The binder in this run covers a patch near the C-terminus of a Nonomuraea protein, or one domain of it, from peptidase inhibitor family I36. The patch combines two short strands, their neighboring loops and the tail of the chain, offering tyrosine rings, small hydrophobic side chains, arginines and exposed backbone. Every structure and binding verdict here comes from computation, with nothing measured in a lab.

Target sequence: MKIKSKLVAATAIALSTVATVSAQPAAAAVCPTGYVCLQPSAASARPVLVKEGDSRSFSSGLKVGQVSNQTSVAYCVTSTPYSYALSARQAATRAHTVLSVRPGRVCPA

Starting binder: SFSFDDKNDTIDIKAEELKNLDDKATLTITGYRLDESGIKTVTSPLPKSVRGKDGVLKIPMKMLRKSVPDADVAKVEVRDSSGQSRSLSININ

Modelled complex:
Amino acid sequence: MKIKSKLVAATAIALSTVATVSAQPAAAAVCPTGYVCLQPSAASARPVLVKEGDSRSFSSGLKVGQVSNQTSVAYCVTSTPYSYALSARQAATRAHTVLSVRPGRVCPA
Amino acid sequence: SFSFDDKNDTIDIKAEELKNLDDKATLTITGYRLDESGIKTVTSPLPKSVRGKDGVLKIPMKMLRKSVPDADVAKVEVRDSSGQSRSLSININ
């Protein structure tokens, strides 16, 4: 019956309505606008959020797989093996250890 | 100190800490990509064209983009003849 096959598709869509509930917190989603997000490499670790304009330091270094700059300003990322400047709306997706983040376009290296 | 001059599109380096900026001084530009540590390095004598007033070096963004055109980030080092240096990085995209 043609109606039953369409209803099967509709029921699959109904299960997908959980998408709004399962719209996972920042762990699977993009970094919120107005923040720098540091995703630790440790399994199940929550992202560290730094509000635009703020600086943050990690005395022992934070091992990350990504730093995402969703602010409107450039950020300086002090890290090993290389420090770098991260423009607005850019992300660095690689394993590295972050010592600090601070607003800035021209960064000490 | 370092700053960016929006009017002239230059990186400004106050080089008073570098006391021996003679003809043997060098400019090194190293290009990195954000997703890898790929390195392309270009070293040259410090161009006279970057020497501004009052001991300020003015490095044009065009110079960085020409030297490392495939990079996301440029590391810039000015080294004097005594071996002292100052380094900075800037996103060039």
């Amino acid at each position: 019956m043609k109606i039953k096959s369409k209803l099967v598709a509709a029921t699959a869509i109904a299960l997908s309505t959980v998408a709004t509930v399962s719209a996972q917190p920042a762990a699977a989603a993009v970094c919120p606008t107005g923040y720098v997000c540091l995703q630790p490499s440790a399994a199940s670790a929550r992202p560290v959020l730094v509000k635009e304009g703020d600086s943050r330091s990690f005395s022992s270094g934070l091992k990350v797989g990504q730093v995402s700059n969703q602010t409107s300003v450039a950020y300086c990322v002090t890290s090993t093996p290389y420090s770098y400047a991260l423009s607005a709306r850019q992300a660095a997706t690689r394993a590295h250890t972050v010592l600090s983040v601070r607003p800035g376009r021209v960064c000490p290296a | 100190s370092f700053s960016f001059d929006d009017k002239n599109d230059t990186i400004d380096i106050k080089a008073e800490e570098l006391k021996n900026l003679d003809d043997k001084a060098t400019l090194t530009i190293t290009g990195y990509r954000l997703d890898e540590s790929g390195i392309k390095t270009v070293t040259s004598p410090l161009p006279k064209s970057v020497r501004g007033k009052d001991g300020v070096l003015k490095i044009p963004m065009k110079m960085l983009r020409k030297s490392v055109p495939d990079a996301d980030v440029a590391k810039v080092e000015v080294r004097d003849s005594s071996g002292q240096s100052r380094s900075l990085s800037i996103n060039i995209n």

At the start, the binder's last strand pairs with the target's Cys107 and Ala109, while binder Leu34 nestles among target Tyr84, Leu86, Gln90 and Ala92. Binder Asp6 forms a salt bridge with target Arg105. Below, mutated residues always belong to the binder and the residues they contact to the target.

## Round 1: Positions 36 and 73

Glu36 to Arg, with Val73 to Phe, underperforms badly in silico. Residue 36 trades a faint touch on Arg94 for packing on Tyr82, which binder Tyr32 stops contacting. Phe73 meets Tyr84 just as valine did, so its bulk buys no new partner.

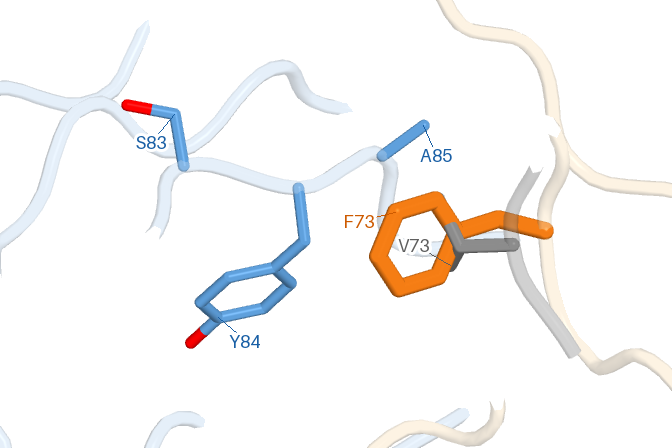
Val73 to Phe beside target Ser83, Tyr84 and Ala85, with the old side chain gray, the new one orange and target residues blue. Dashes in these pictures mark polar contacts in a single prediction; the text follows the consensus of the predictions, so the two can differ.

## Round 2: Positions 13, 34 and 85

Ile13 to Leu, Leu34 to Lys and Ser85 to Thr are predicted to impair binding. Positions 13 and 85 make no steady contact before or after. The binder adopts a different pose, with Lys34 out of leucine's niche and merely grazing Val106, Pro108 and Ala109. A charged side chain probably suits that largely hydrophobic niche poorly.

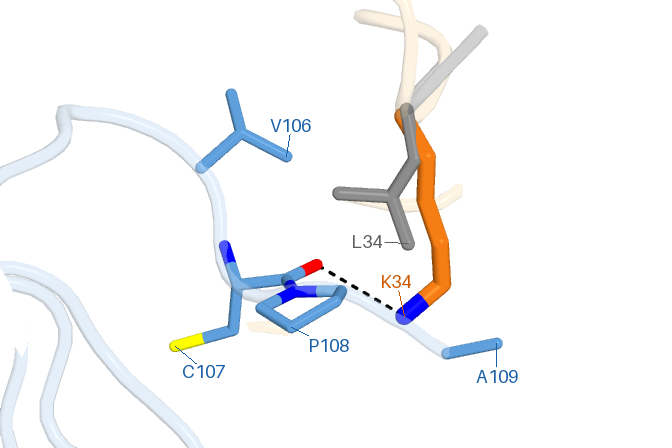
Leu34 to Lys near target Val106, Cys107, Pro108 and Ala109, with the old binder laid onto the new pose.

## Round 3: Positions 34, 89 and 93

With Leu34 to Lys, Ser89 to Val and Asn93 to Gln, the design is far less likely to bind, by the model. No reliable pose emerges. Ser89 had paired with the Cys107 backbone and Asn93 only brushed Gln90, but the recurring lysine is the main suspect.

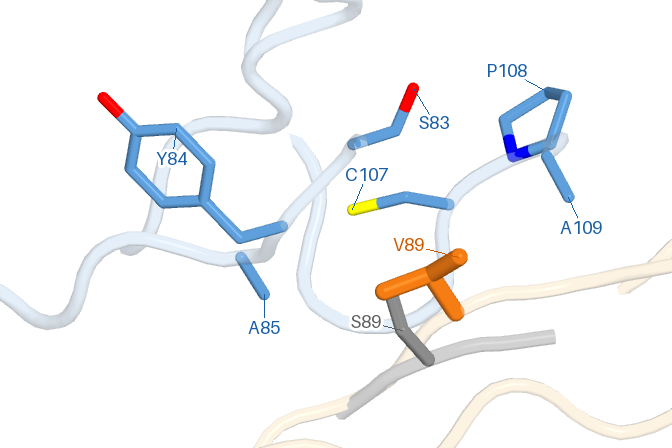
Ser89 to Val, shown with target Ser83 through Ala85 and Cys107 through Ala109.

## Round 4: Positions 39 and 89

Ile39 to Tyr and Ser89 to Trp are expected to hurt severely. The model cannot place this binder with confidence. Ile39 had no steady contact, while Ser89 sat in the strand pairing, where tryptophan's double ring may fit awkwardly.

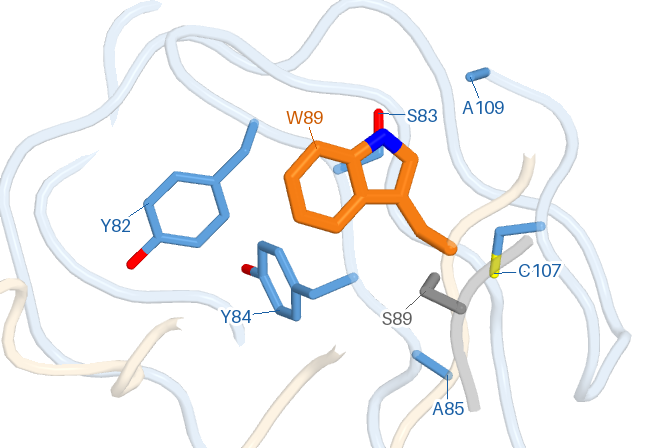
Ser89 to Trp among target Tyr82 through Ala85, Cys107 and Ala109.

## Round 5: Positions 88 and 89

Leu88 to Tyr and Ser89 to Tyr are predicted to improve binding, and both carry forward. Tyr88 rests on Val106, as leucine did. Tyr89 keeps the backbone bond to Cys107 and adds packing on Tyr82, Ser83, Cys107 and Ala109. Bridging the target's loop and tail plausibly outweighs losses elsewhere, such as binder Lys75 leaving Ala109, though neither tyrosine is tested alone.

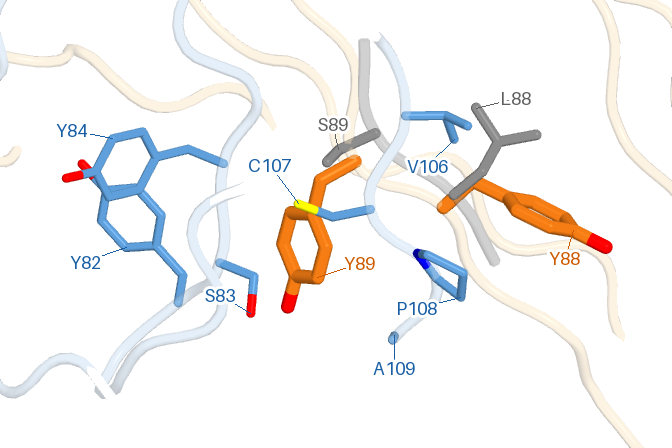
Ser89 to Tyr and Leu88 to Tyr with target Tyr82 through Tyr84 and Val106 through Ala109.

## Round 6: Positions 34 and 89

Leu34 to Lys, with Tyr89 to Ser, falls far behind the best design so far in silico. No dependable pose remains after the removal of two broadly packing side chains. The starting design held a pose with Ser89, which again points toward the lysine.

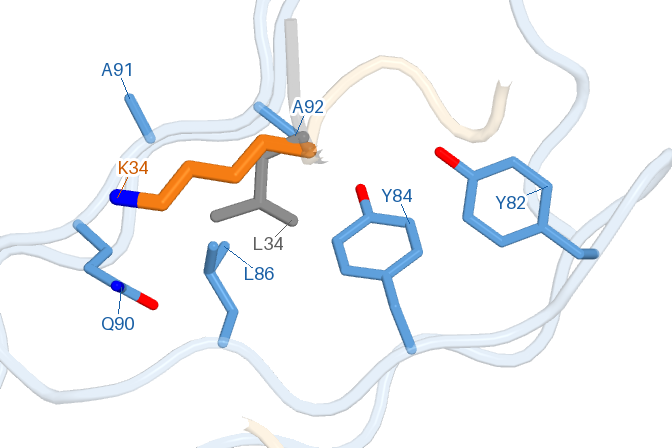
Leu34 to Lys laid onto the earlier pose, near target Tyr82, Tyr84, Leu86, Gln90 and Ala92.

## Round 7: Positions 4 and 44

Phe4 to Trp and Ser44 to Ile outperform the best design so far in silico, and both stay. Phenylalanine packed on Arg105; the wider tryptophan also reaches Val106, and the residue gains a backbone hydrogen bond to Arg105. Binder Phe2 picks up Pro108 and binder Ile11 picks up Val106, although Tyr82 loses some contacts. Position 44 never touches the target steadily, making Trp4 the likelier contributor.

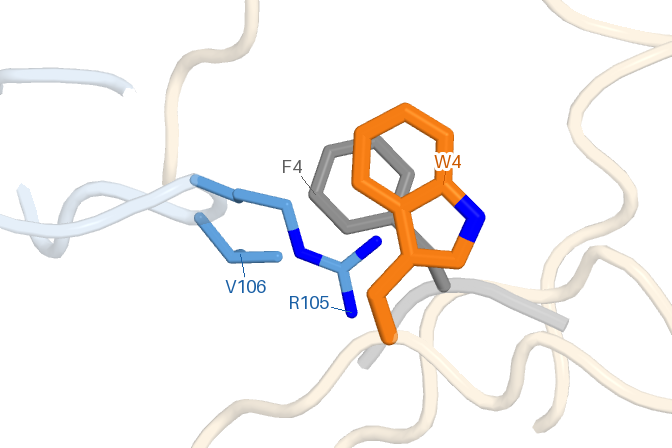
Phe4 to Trp beside target Arg105 and Val106.

## Round 8: Positions 11 and 90

Ile11 to Ala and Ile90 to Gln are predicted to weaken binding sharply. Both isoleucines lay against Val106, which alanine no longer reaches and polar glutamine only skims. The pose shifts, and binder Phe2 and Trp4 lose Val106 too, suggesting that the hydrophobic cluster around it works as a unit.

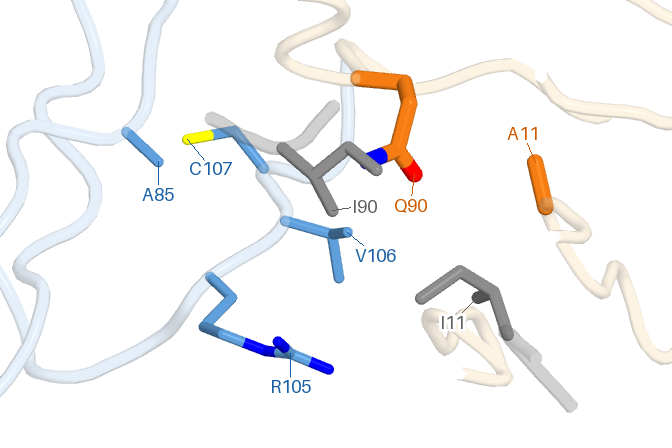
Ile90 to Gln and Ile11 to Ala with target Ala85, Arg105, Val106 and Cys107.

## Round 9: Positions 3 and 91

Ser3 to Ile and Asn91 to His make binding much less likely, by the model. Position 3 stays marginal. Asparagine hydrogen-bonded to Ser87, Gln90 and the Ala85 backbone; histidine retains a bond only to Ala85 and packs on Tyr84, Leu86 and Ala92. The pose shifts, bringing binder Arg33 near the like-charged Arg94. The compact amide seems better suited to this polar spot.

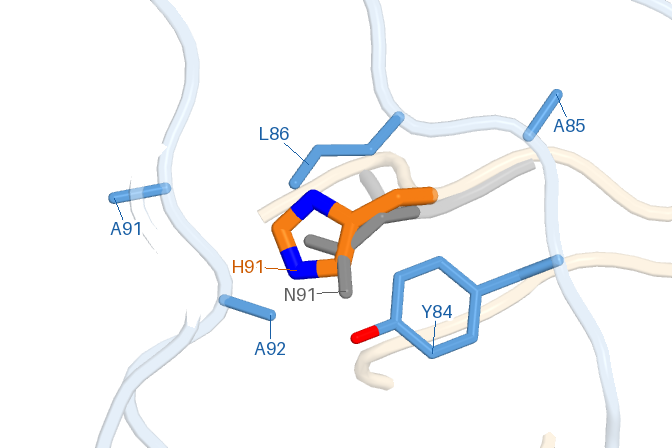
Asn91 to His near target Tyr84, Ala85, Leu86 and Ala92, with the old binder laid onto the new pose.

## Round 10: Positions 36, 73 and 88

Glu36 to Arg, Val73 to Ala and Tyr88 to Leu are expected to hurt. In the best design so far, Glu36 forms a salt bridge with Arg94, which another arginine cannot do. The smaller Ala73 and Leu88 loosen contact with Tyr84 and Val106, respectively. Any of these losses could matter.

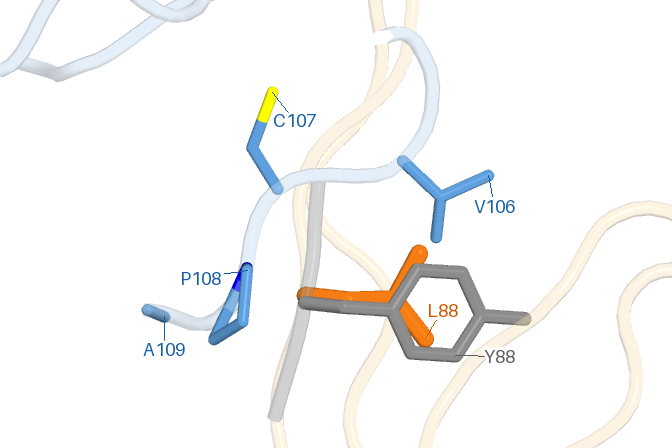
Tyr88 to Leu beside target Val106, Cys107, Pro108 and Ala109.

## Round 11: Positions 6, 73 and 87

Asp6 to His, Val73 to Gln and Ser87 to Gly underperform heavily in silico. The complex has no trustworthy pose. The mutations remove the charge paired with Arg105, put a long polar side chain by Tyr84, and may loosen the strand where it bonds to Ala109.

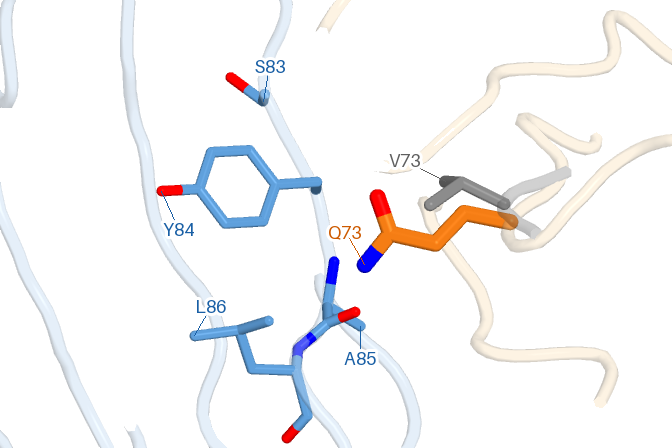
Val73 to Gln laid onto the earlier pose, beside target Ser83 through Leu86.

## Round 12: Positions 11, 39 and 73

Ile11 to Asn, Ile39 to Val and Val73 to Thr are expected to help, and all three are kept. Asn11 retreats to the edge of Val106, and Val39 gives up isoleucine's contact with Tyr82. Threonine, shaped like valine but bearing a hydroxyl, still packs on Tyr84 and adds a hydrogen bond to the Ala85 backbone. That bond may explain the gain, along with a new one from binder Arg86 to the Ala109 backbone.

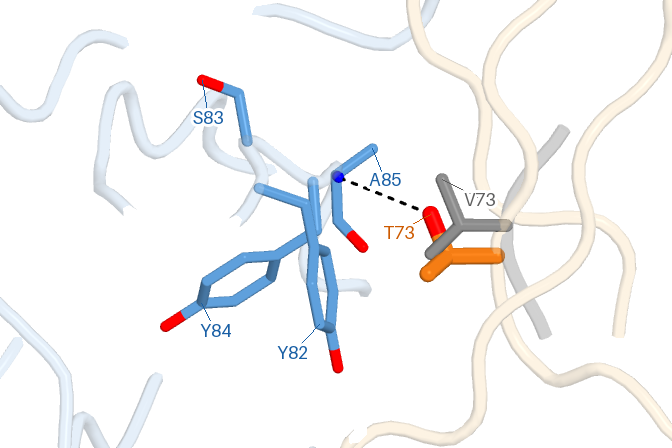
Val73 to Thr with target Tyr82, Ser83, Tyr84 and Ala85.

## Round 13: Positions 33 and 37

Arg33 to Ile and Ser37 to Val are predicted to impair binding greatly. The model finds no convincing pose. Arg33 made a backbone hydrogen bond to Tyr82, and Ser37 had no steady partner. Contacts explain little here, though two beta-branched residues might distort the loop carrying binder Leu34.

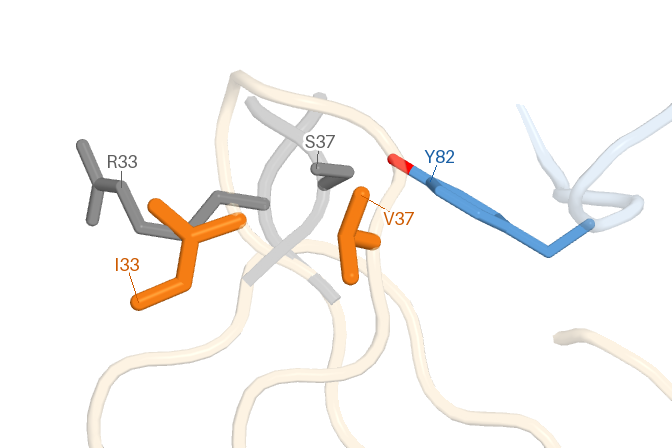
Arg33 to Ile and Ser37 to Val laid onto the earlier pose, with target Tyr82.

## Round 14: Positions 11 and 86

After Asn11 to His and Arg86 to Gln, the design is less likely to bind, by the model. His11 packs more fully on Val106, but Gln86 loses arginine's bond to the Ala109 backbone, perhaps for lack of reach. Binder Trp4 also drops its backbone bond to Arg105. The extra packing apparently does not compensate.

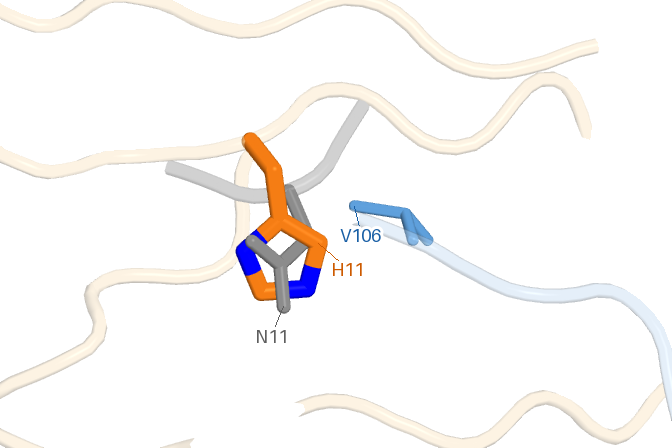
Asn11 to His beside target Val106.

## Round 15: Positions 4 and 34

Trp4 to Arg, with Leu34 to Met, is expected to do serious harm to binding. The pose becomes uncertain. Arginine puts positive charge where a ring lay against Arg105 and Val106, and flexible methionine may fill leucine's niche less snugly.

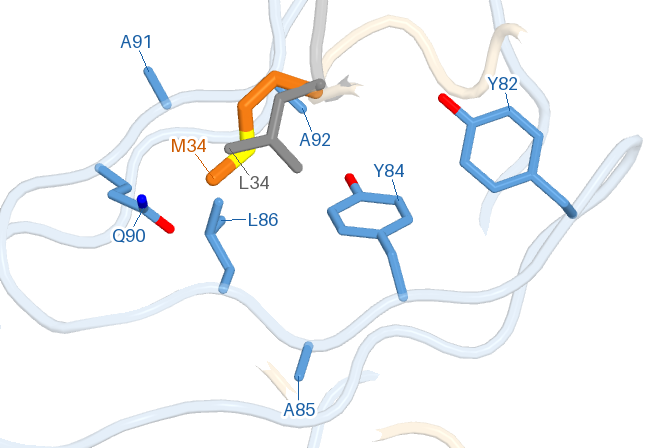
Leu34 to Met laid onto the earlier pose, among target Tyr82, Tyr84, Leu86, Gln90 and Ala92.

## Round 16: Positions 32, 73 and 90

Tyr32 to Gln, Thr73 to Ser and Ile90 to Tyr underperform by a wide margin in silico. No pose is credible. The mutations take away a ring that packed on Tyr82, trim a methyl group beside Tyr84, and may crowd the cluster around Val106.

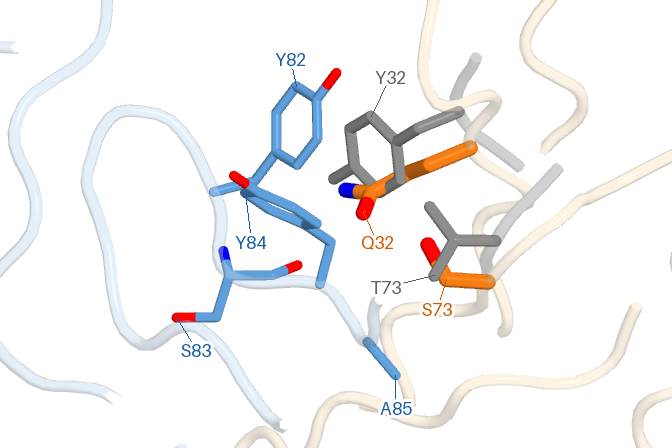
Tyr32 to Gln and Thr73 to Ser with target Tyr82 through Ala85.

## Round 17: Positions 4, 34 and 36

Trp4 to Tyr, Leu34 to Met and Glu36 to Asn leave the design much less likely to bind, by the model. Again it has no settled pose. Glu36 was by now only brushing Tyr82 and Arg94, so suspicion falls on the two lost anchors, Trp4 and Leu34.

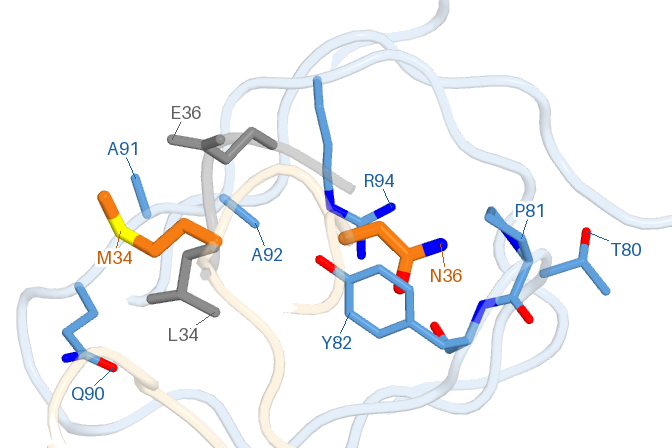
Leu34 to Met and Glu36 to Asn laid onto the earlier pose, near target Tyr82, Gln90, Ala92 and Arg94.

## Round 18: Positions 4 and 88

Trp4 to Phe and Tyr88 to Leu are predicted to impair binding substantially. Both restored side chains still pack on Val106, and Phe4 on Arg105 as well. However, the backbone bond to Arg105 disappears, as does binder Arg86's bond to Ala109. The larger rings may hold the binder where those bonds can form.

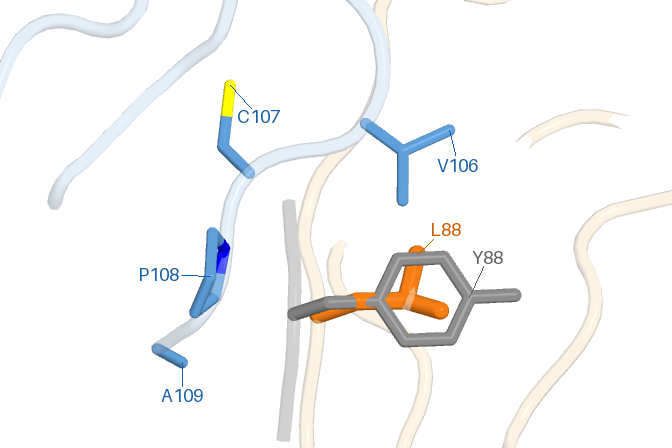
Tyr88 to Leu alongside target Val106 through Ala109.

## What the target wants

The best design overall comes from round 12. It carries Trp4, Asn11, Val39, Ile44, Thr73, Tyr88 and Tyr89, has a confidently modelled interface, and far outperforms the start in silico.

Final binder: SFSWDDKNDTNDIKAEELKNLDDKATLTITGYRLDESGVKTVTIPLPKSVRGKDGVLKIPMKMLRKSVPDADTAKVEVRDSSGQSRSYYININ

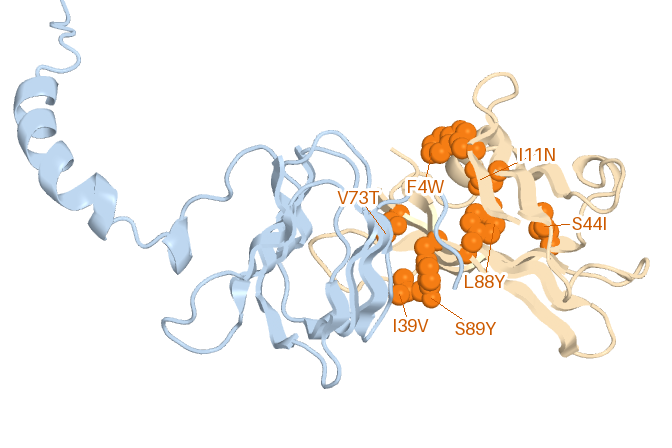
The final complex, with the target pale blue, the binder pale orange and side chains that differ from the start as orange spheres.

Because mutations always came in groups, individual preferences remain inferences. The predictions favor a binder strand paired with target Cys107 and Ala109, with Tyr89 bridging from that tail to target Ser83 and Tyr84. They favor surrounding target Val106 with binder Phe2, Trp4, Tyr88 and Ile90, and keeping binder Leu34 in the niche by target Tyr84 and Leu86, with Tyr32 against target Tyr82.

For polar contacts, they favor binder Asp6 opposite target Arg105, Arg86 reaching the target's terminal backbone, and compact Thr73 and Asn91 bonding to target Ala85. They disfavor replacing Leu34 with lysine or methionine, shrinking the rings at 4 and 88, disturbing Ile90, or placing extra positive charge beside the target's arginines.